Fitting a small binder to a hemerythrin-like protein

A protein surface that mixes aromatic rings with charged groups poses a chemical problem. A binder gains by hiding nonpolar surface from water, but pays for every polar group it buries without a partner. Our target, a hemerythrin-like domain-containing protein from Eurotiomycetes, offers such a surface, and we approach it with a 73-residue helical minibinder.

The target sequence is: MSAGSASSPSLPPLSPADFRIFNRLAEEMEYYHSRFRATWDVLYASTAPGKTKLSPMQLINMGIQFCQHLEGHHNIEEAHWFPFLARKMEGFRPRQFAKDQHKEIHKGLEALMPYLLECKRGDRELRRDEVRTIMDSFSDVLWRHLDEEVKELEADNMRKYWTKEEMKRFPF

The binder starts as: MEEFSDAEARIEFLYQEFLLFANSADPDELRKDAKRFFRRLRAIAFQNPGNPAVRRLIEKKRREVERLVRERR

Here is the predicted structure of the unmutated complex.
């Protein structure tokens, strides 16, 4: 029997073409995450005193759409992305970082969305400081999730689990 | 109706993700977003061959997004 090296050999650099194949999911995910960050930044700026440009109704509507779409994006990930990735990657299995972070983020959305809906119906006065407090309650887990999810999907990590042919067959 | 429901639900979620970002996109960003959306729709079509409901919904969403891109010029 060969003396099987226990070392973790460094993998050779990927060619530019192979890098694009292995990095594809990270690029797809980062694209959507950057748009959620951009929308969040506009909302968050509008919760502070100063030079905000959003009217109360603009803030309410944009916030509701943000909550609905982020929840929908996570539901798509949990229904389609995570089960496929979880075949080989521990972090996407139940009770691991990605799904646990979704759960914590959704607790924040469950506070934010009803607040804004009550404001939209006229049942509650919009208080920008209250919106900011709710956003602050889950912002740390949100940003950590977005960063860690992309990092898990980067080419250097994906090449550890998937062949190039498998990468080409991902349905997403 | 699991195949029908799952694929159509995914198309709707992808369309809603497109719409979220379309509101803040400039025309070049919107065109890039549309190309990504169309590529993802093609992947769903590939996974659901011979499903006319999926094909019809994909074509409907393609036309809607093409209209939005055209109107933002």
């Amino acid at each position: 029997m060969s003396a099987g090296s226990a070392s973790s050999p460094s993998l050779p650099p990927l060619s530019p073409a192979d890098f694009r194949i292995f990095n594809r999911l990270a690029e797809e995910m980062e694209y959507y995450h950057s748009r959620f960050r951009a929308t969040w930044d506009v909302l968050y700026a509008s919760t502070a005193p100063g030079k905000t440009k959003l009217s109360p109704m603009q803030l309410i509507n944009m916030g509701i759409q943000f909550c609905q779409h982020l929840e929908g994006h996570h539901n798509i990930e949990e229904a389609h992305w995570f089960p496929f990735l979880a075949r080989k990657m521990e972090g996407f299995r139940p009770r691991q970082f990605a799904k646990d972070q979704h759960k914590e983020i959704h607790k924040g959305l469950e506070a934010l969305m009803p607040y804004l809906l009550e404001c939209k119906r006229g049942d509650r006065e919009l208080r920008r400081d209250e919106v900011r407090t709710i956003m602050d309650s889950f912002s740390d887990v949100l940003w950590r999730h977005l960063d860690e999810e992309v990092k898990e999907l980067e080419a250097d990590n994906m090449r550890k689990y998937w062949t190039k042919e498998e990468m080409k067959r991902f349905p997403f | 109706m699991e195949e029908f429901s799952d694929a159509e639900a995914r198309i709707e979620f992808l369309y809603q993700e497109f719409l979220l970002f379309a509101n803040s996109a400039d025309p070049d960003e919107l065109r890039k977003d549309a190309k990504r959306f169309f590529r993802r729709l093609r992947a769903i079509a590939f996974q659901n061959p011979g499903n006319p409901a999926v094909r019809r919904l994909i074509e409907k969403k393609r036309r809607e997004v093409e209209r939005l891109v055209r109107e933002r010029r």

Every structure and effect here is computed by a predictive model, and none is measured. Each round adds mutations to the working design, our best binder so far, and is compared with it. At the outset, the binder has no reliably predicted position on the target.

Introduce A25Y+D33Y+R36L and what you get is a predicted decline in binding. Tyrosine enters the loop after the binder's first helix, and its second helix loses charges of both signs. With no dependable placement before or after, contacts cannot explain the decline. We keep the starting design.

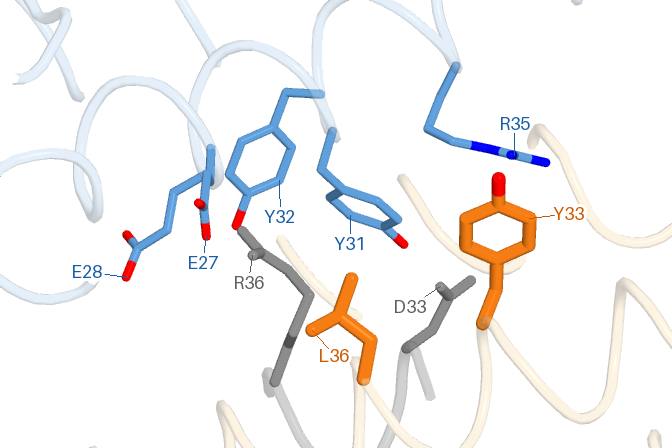
D33Y+R36L with target E28, Y31, Y32 and R35, showing old side chains in gray, new ones in orange and target residues in blue. Throughout, dashed lines are the polar contacts of just the one model drawn; some don't hold up in repeat predictions, and the text doesn't count them.

In round two, the F13I+E17S+D33T variant is predicted to bind about as tightly as the working design. Side chains shrink on the first helix and acidic groups disappear from both, but the placement stays uncertain. We leave these behind.

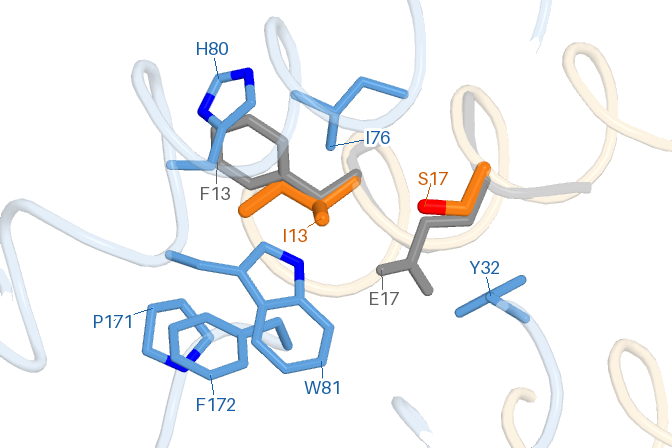
F13I+E17S, with the old binder laid onto the new pose, and target Y32, I76, H80 and W81.

For Q16F+A25G, predicted affinity falls. The first helix gains a ring and the loop a flexible glycine, yet there is still no trustworthy interface to interpret. Neither is kept.

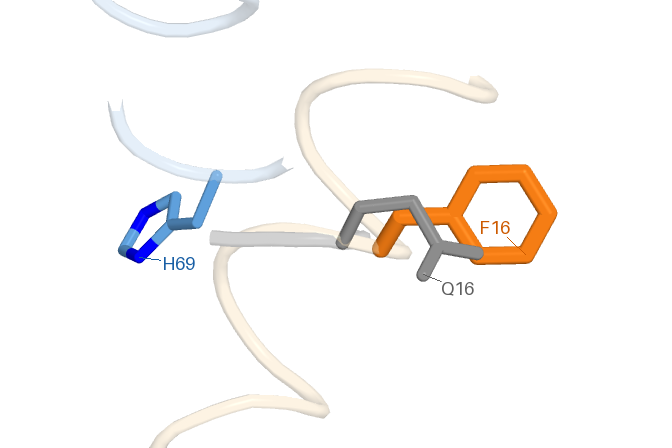
Q16F with target H69.

Introduce Q16N+F21K+R40I and modelled binding declines. The first helix has an amide shortened and a ring replaced by a charge, while the second loses an arginine. The placement remains unresolved, and we stay where we are.

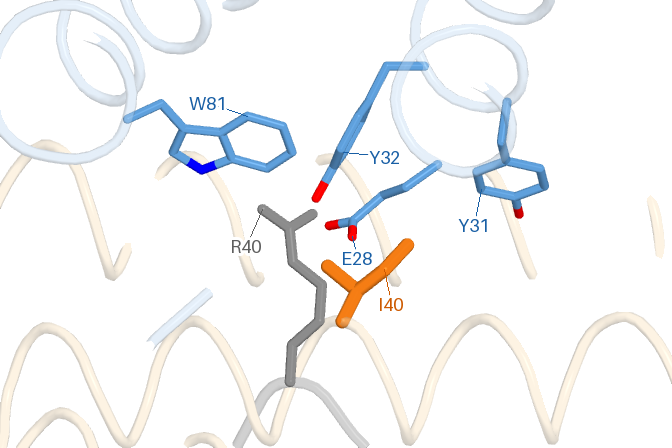
R40I with target E28, Y31, Y32 and W81.

The F13Q+E17F+A43Y variant is expected to bind about as well as the working design. Moving a ring along the first helix and adding another to the second does not settle the binder, so we pass on it.

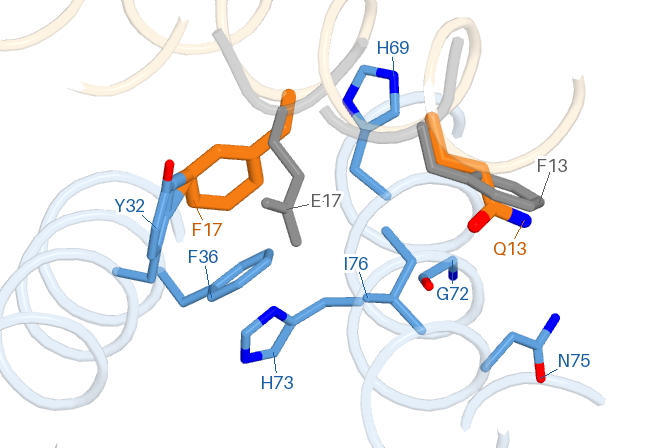
E17F+F13Q with target Y32, F36, H69, H73 and I76.

For F4L+F21W+A25I, predicted affinity rises sharply. Now we have an interface to read. The binder's W21, late in the first helix, rests against target Y32, R35, F36 and H69, where a broad indole plausibly suits the rings and the flat face of the arginine. In the binder's loops, I25 only grazes target R35 and L4 makes no lasting contact. Tryptophan is the tempting explanation, but nothing isolates it. All three enter the working design.

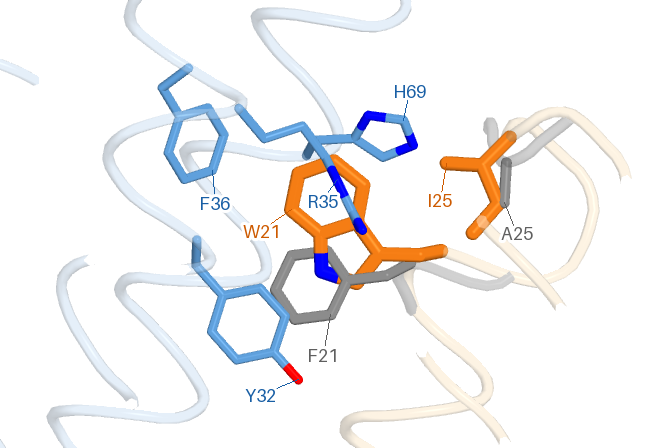
F21W+A25I, with the old binder laid onto the new pose, and target Y32, R35, F36 and H69.

Introduce W21Y+E29M+R40I and you get a steep drop in predicted binding. The binder no longer has a reliable placement. It has given up the indole, a glutamate that brushed target R35, and the arginine that formed a salt bridge with target E28. Any of these could matter, and we keep none of the mutations.

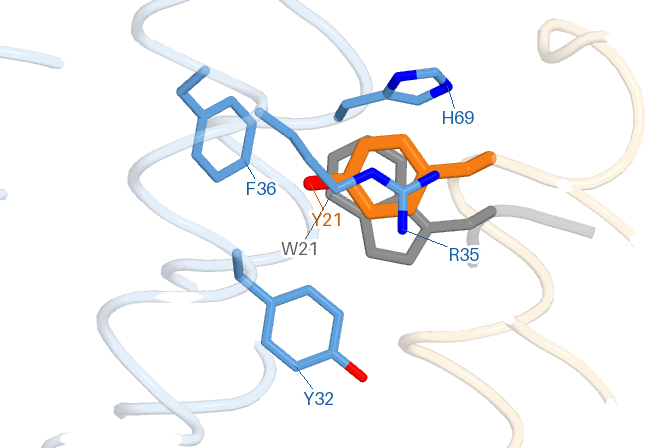
W21Y with target Y32, R35, F36 and H69.

The W21F+R40I+K60E variant is predicted to bind less tightly. The binder's F21 reaches the same residues as the tryptophan, and position 60, on its third helix, makes no steady contact either way. Isoleucine at 40, however, loses both the contact and the salt bridge with target E28. That makes it the likeliest culprit, here and perhaps in the previous round. The working design stands.

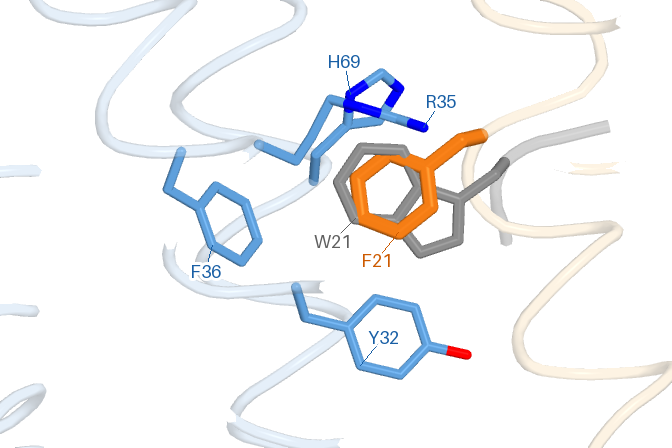
W21F with target Y32, R35, F36 and H69.

For R10L+R40K, computed affinity rises. On the binder's first helix, R10 lay against target P171, whereas leucine meets F170 and F172 in the same terminal loop, a natural match for a nonpolar side chain. The binder's K40 preserves the bridge to target E28 and also touches F172. Elsewhere, binder D6 pairs with target R87, L14 reaches F172 and Q16 reaches I76, although binder W21 and D33 leave target Y32 and Y31, respectively. We carry both mutations forward.

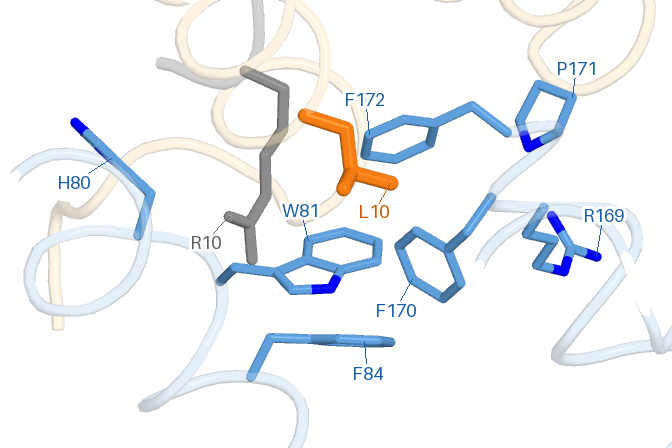
R10L with target H80, W81, F170, P171 and F172.

Introduce E17G+R36M and predicted binding declines severely. The binder's E17 lay against target Y32 and I76 and hydrogen-bonded to H73, while glycine scarcely reaches I76 and may also loosen the helix. Methionine at 36 touches target E28, Y31 and Y32, but cannot replace arginine's salt bridge to E28. The binder's D6 also loses its bridge to target R87. The lost polar pairings probably outweigh the new nonpolar contact, and both mutations are dropped.

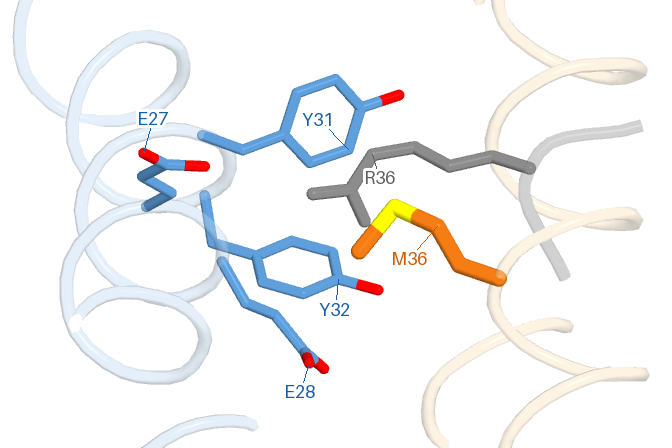
R36M with target E28, Y31 and Y32.

The A9H+E17H+W21F variant is predicted to bind much more tightly. Where alanine made no lasting contact, binder H9 lies against target H80 and hydrogen-bonds to it. Binder H17 retains the hydrogen bond to target H73 and the contacts with Y32 and I76, and now also rests against H73. Histidine may suit both places because it combines a flat ring with hydrogen bonding. Nearby, binder E12 gains target H80, and F13 gains Y32 and E77. The restored F21 keeps target R35 and F36 but leaves H69, so tryptophan is evidently dispensable in this setting. All three join the working design.

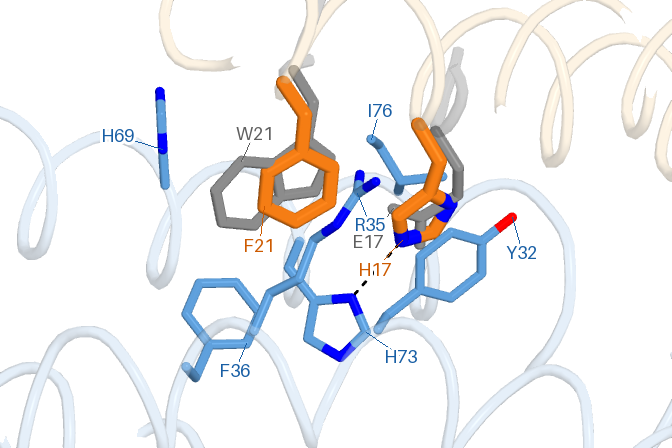
E17H+W21F with target Y32, R35, F36, H69, H73 and I76.

For D6N+H9F+F13I, predicted affinity falls. The binder's neutral N6 trades the salt bridge with target R87 for a hydrogen bond to the R169 backbone. Its F9 still touches target H80 but cannot hydrogen-bond. Its smaller I13 keeps target H80 and W81 while losing Y32, I76 and E77. Each loss could contribute, and we keep the earlier residues.

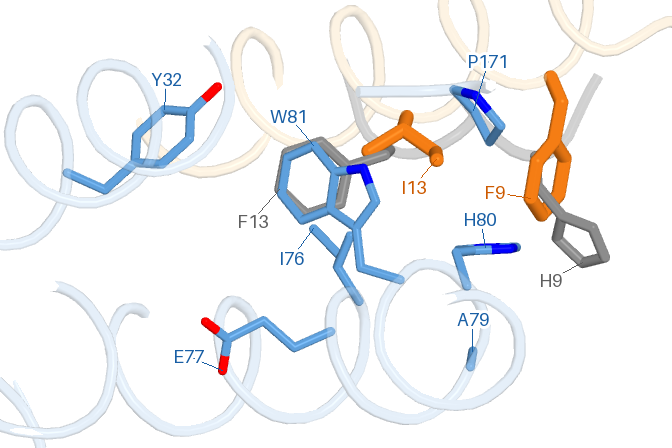
F13I+H9F with target Y32, I76, E77, H80, W81 and P171.

Introduce H17M+F21W+A43K and modelled binding weakens. Methionine at 17 keeps histidine's neighbors but not its hydrogen bond to target H73. Tryptophan regains target H69. On the second helix, lysine at 43 still touches target P171 and adds a hydrogen bond to the F172 backbone, but brings its positive charge near target R24. The missing bond and the repulsion are both plausible costs. We set these aside.

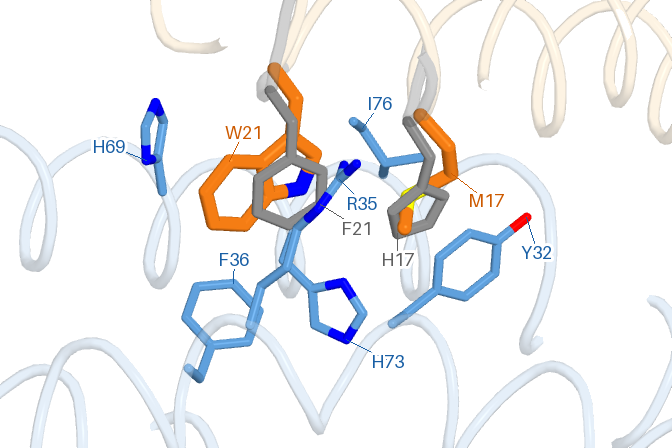
H17M+F21W with target Y32, R35, F36, H69, H73 and I76.

The Q16E+F21H+I25V variant is expected to bind less tightly. Binder position 16 still touches target I76, now with a charge, and the shorter V25 loses the faint contact with target R35. Binder H21 hydrogen-bonds to target H69 but abandons R35 and F36, which suggests that covering those side chains is worth more than the new bond. The working design is unchanged.

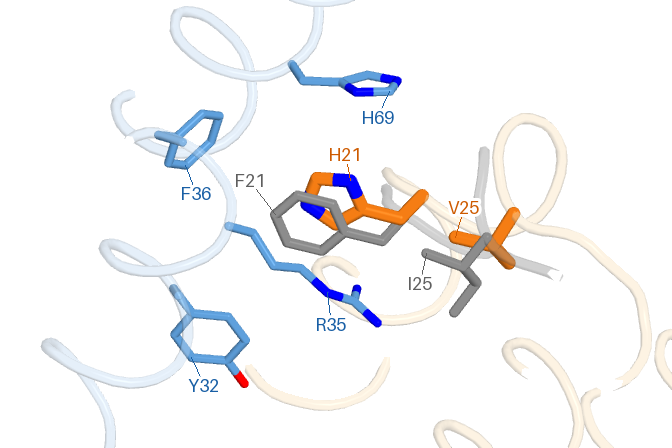
F21H+I25V with target Y32, R35, F36 and H69.

For H9L+E12A+L20M, predicted affinity falls a long way. Like leucine, binder M20 lies against target H69, G72 and H73 and keeps the backbone hydrogen bond to H69. Binder L9 and A12, though, both lose target H80, and the bridge from binder D6 to target R87 disappears too. The contacts point toward uncovering H80 as the main cost, without proving it. These mutations are discarded.

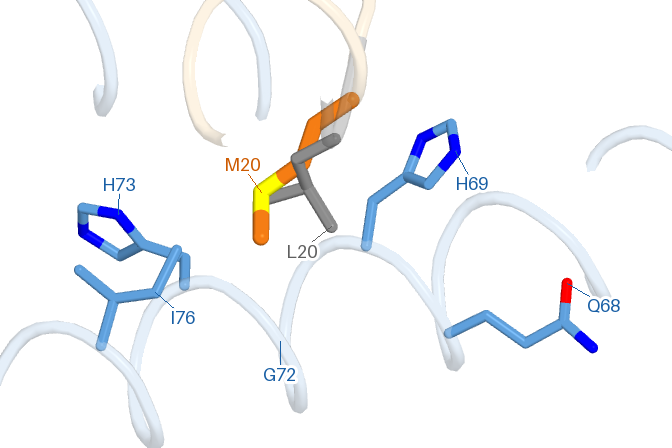
L20M with target Q68, H69, G72, H73 and I76.

Our best design is therefore the one from round eleven. It carries F4L+A9H+R10L+E17H+A25I+R40K, with position 21 back at phenylalanine, and is predicted to bind far better than the start, through a confidently modelled interface.

Its sequence is: MEELSDAEHLIEFLYQHFLLFANSIDPDELRKDAKRFFRKLRAIAFQNPGNPAVRRLIEKKRREVERLVRERR

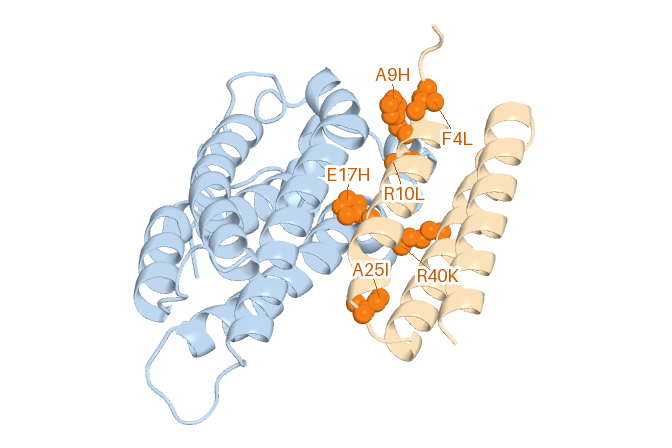
The final complex, with the target pale blue, the binder pale orange and side chains that differ from the start as orange spheres.

So what does this target want? Most mutations came in groups, so these preferences are inferences. Along the binder's first helix, the predictions favor histidines at 9 and 17 to hydrogen-bond with target H80 and H73, and a large aromatic at 13 spanning target Y32, I76 and W81. They favor leucines at 10 and 14 against the target's terminal phenylalanines, leucine at 20 beside target H69, and a hydrophobic ring at 21 over target R35 and F36.

Around that core, the predictions favor complementary charges: binder D6 for target R87, binder E29 and D33 for target R35, and binder R36 and K40 for target E28. They argue against glycine at 17, a positive charge at 43 near target R24, uncovering target H80, and trading a paired charge or hydrogen bond for nonpolar bulk alone.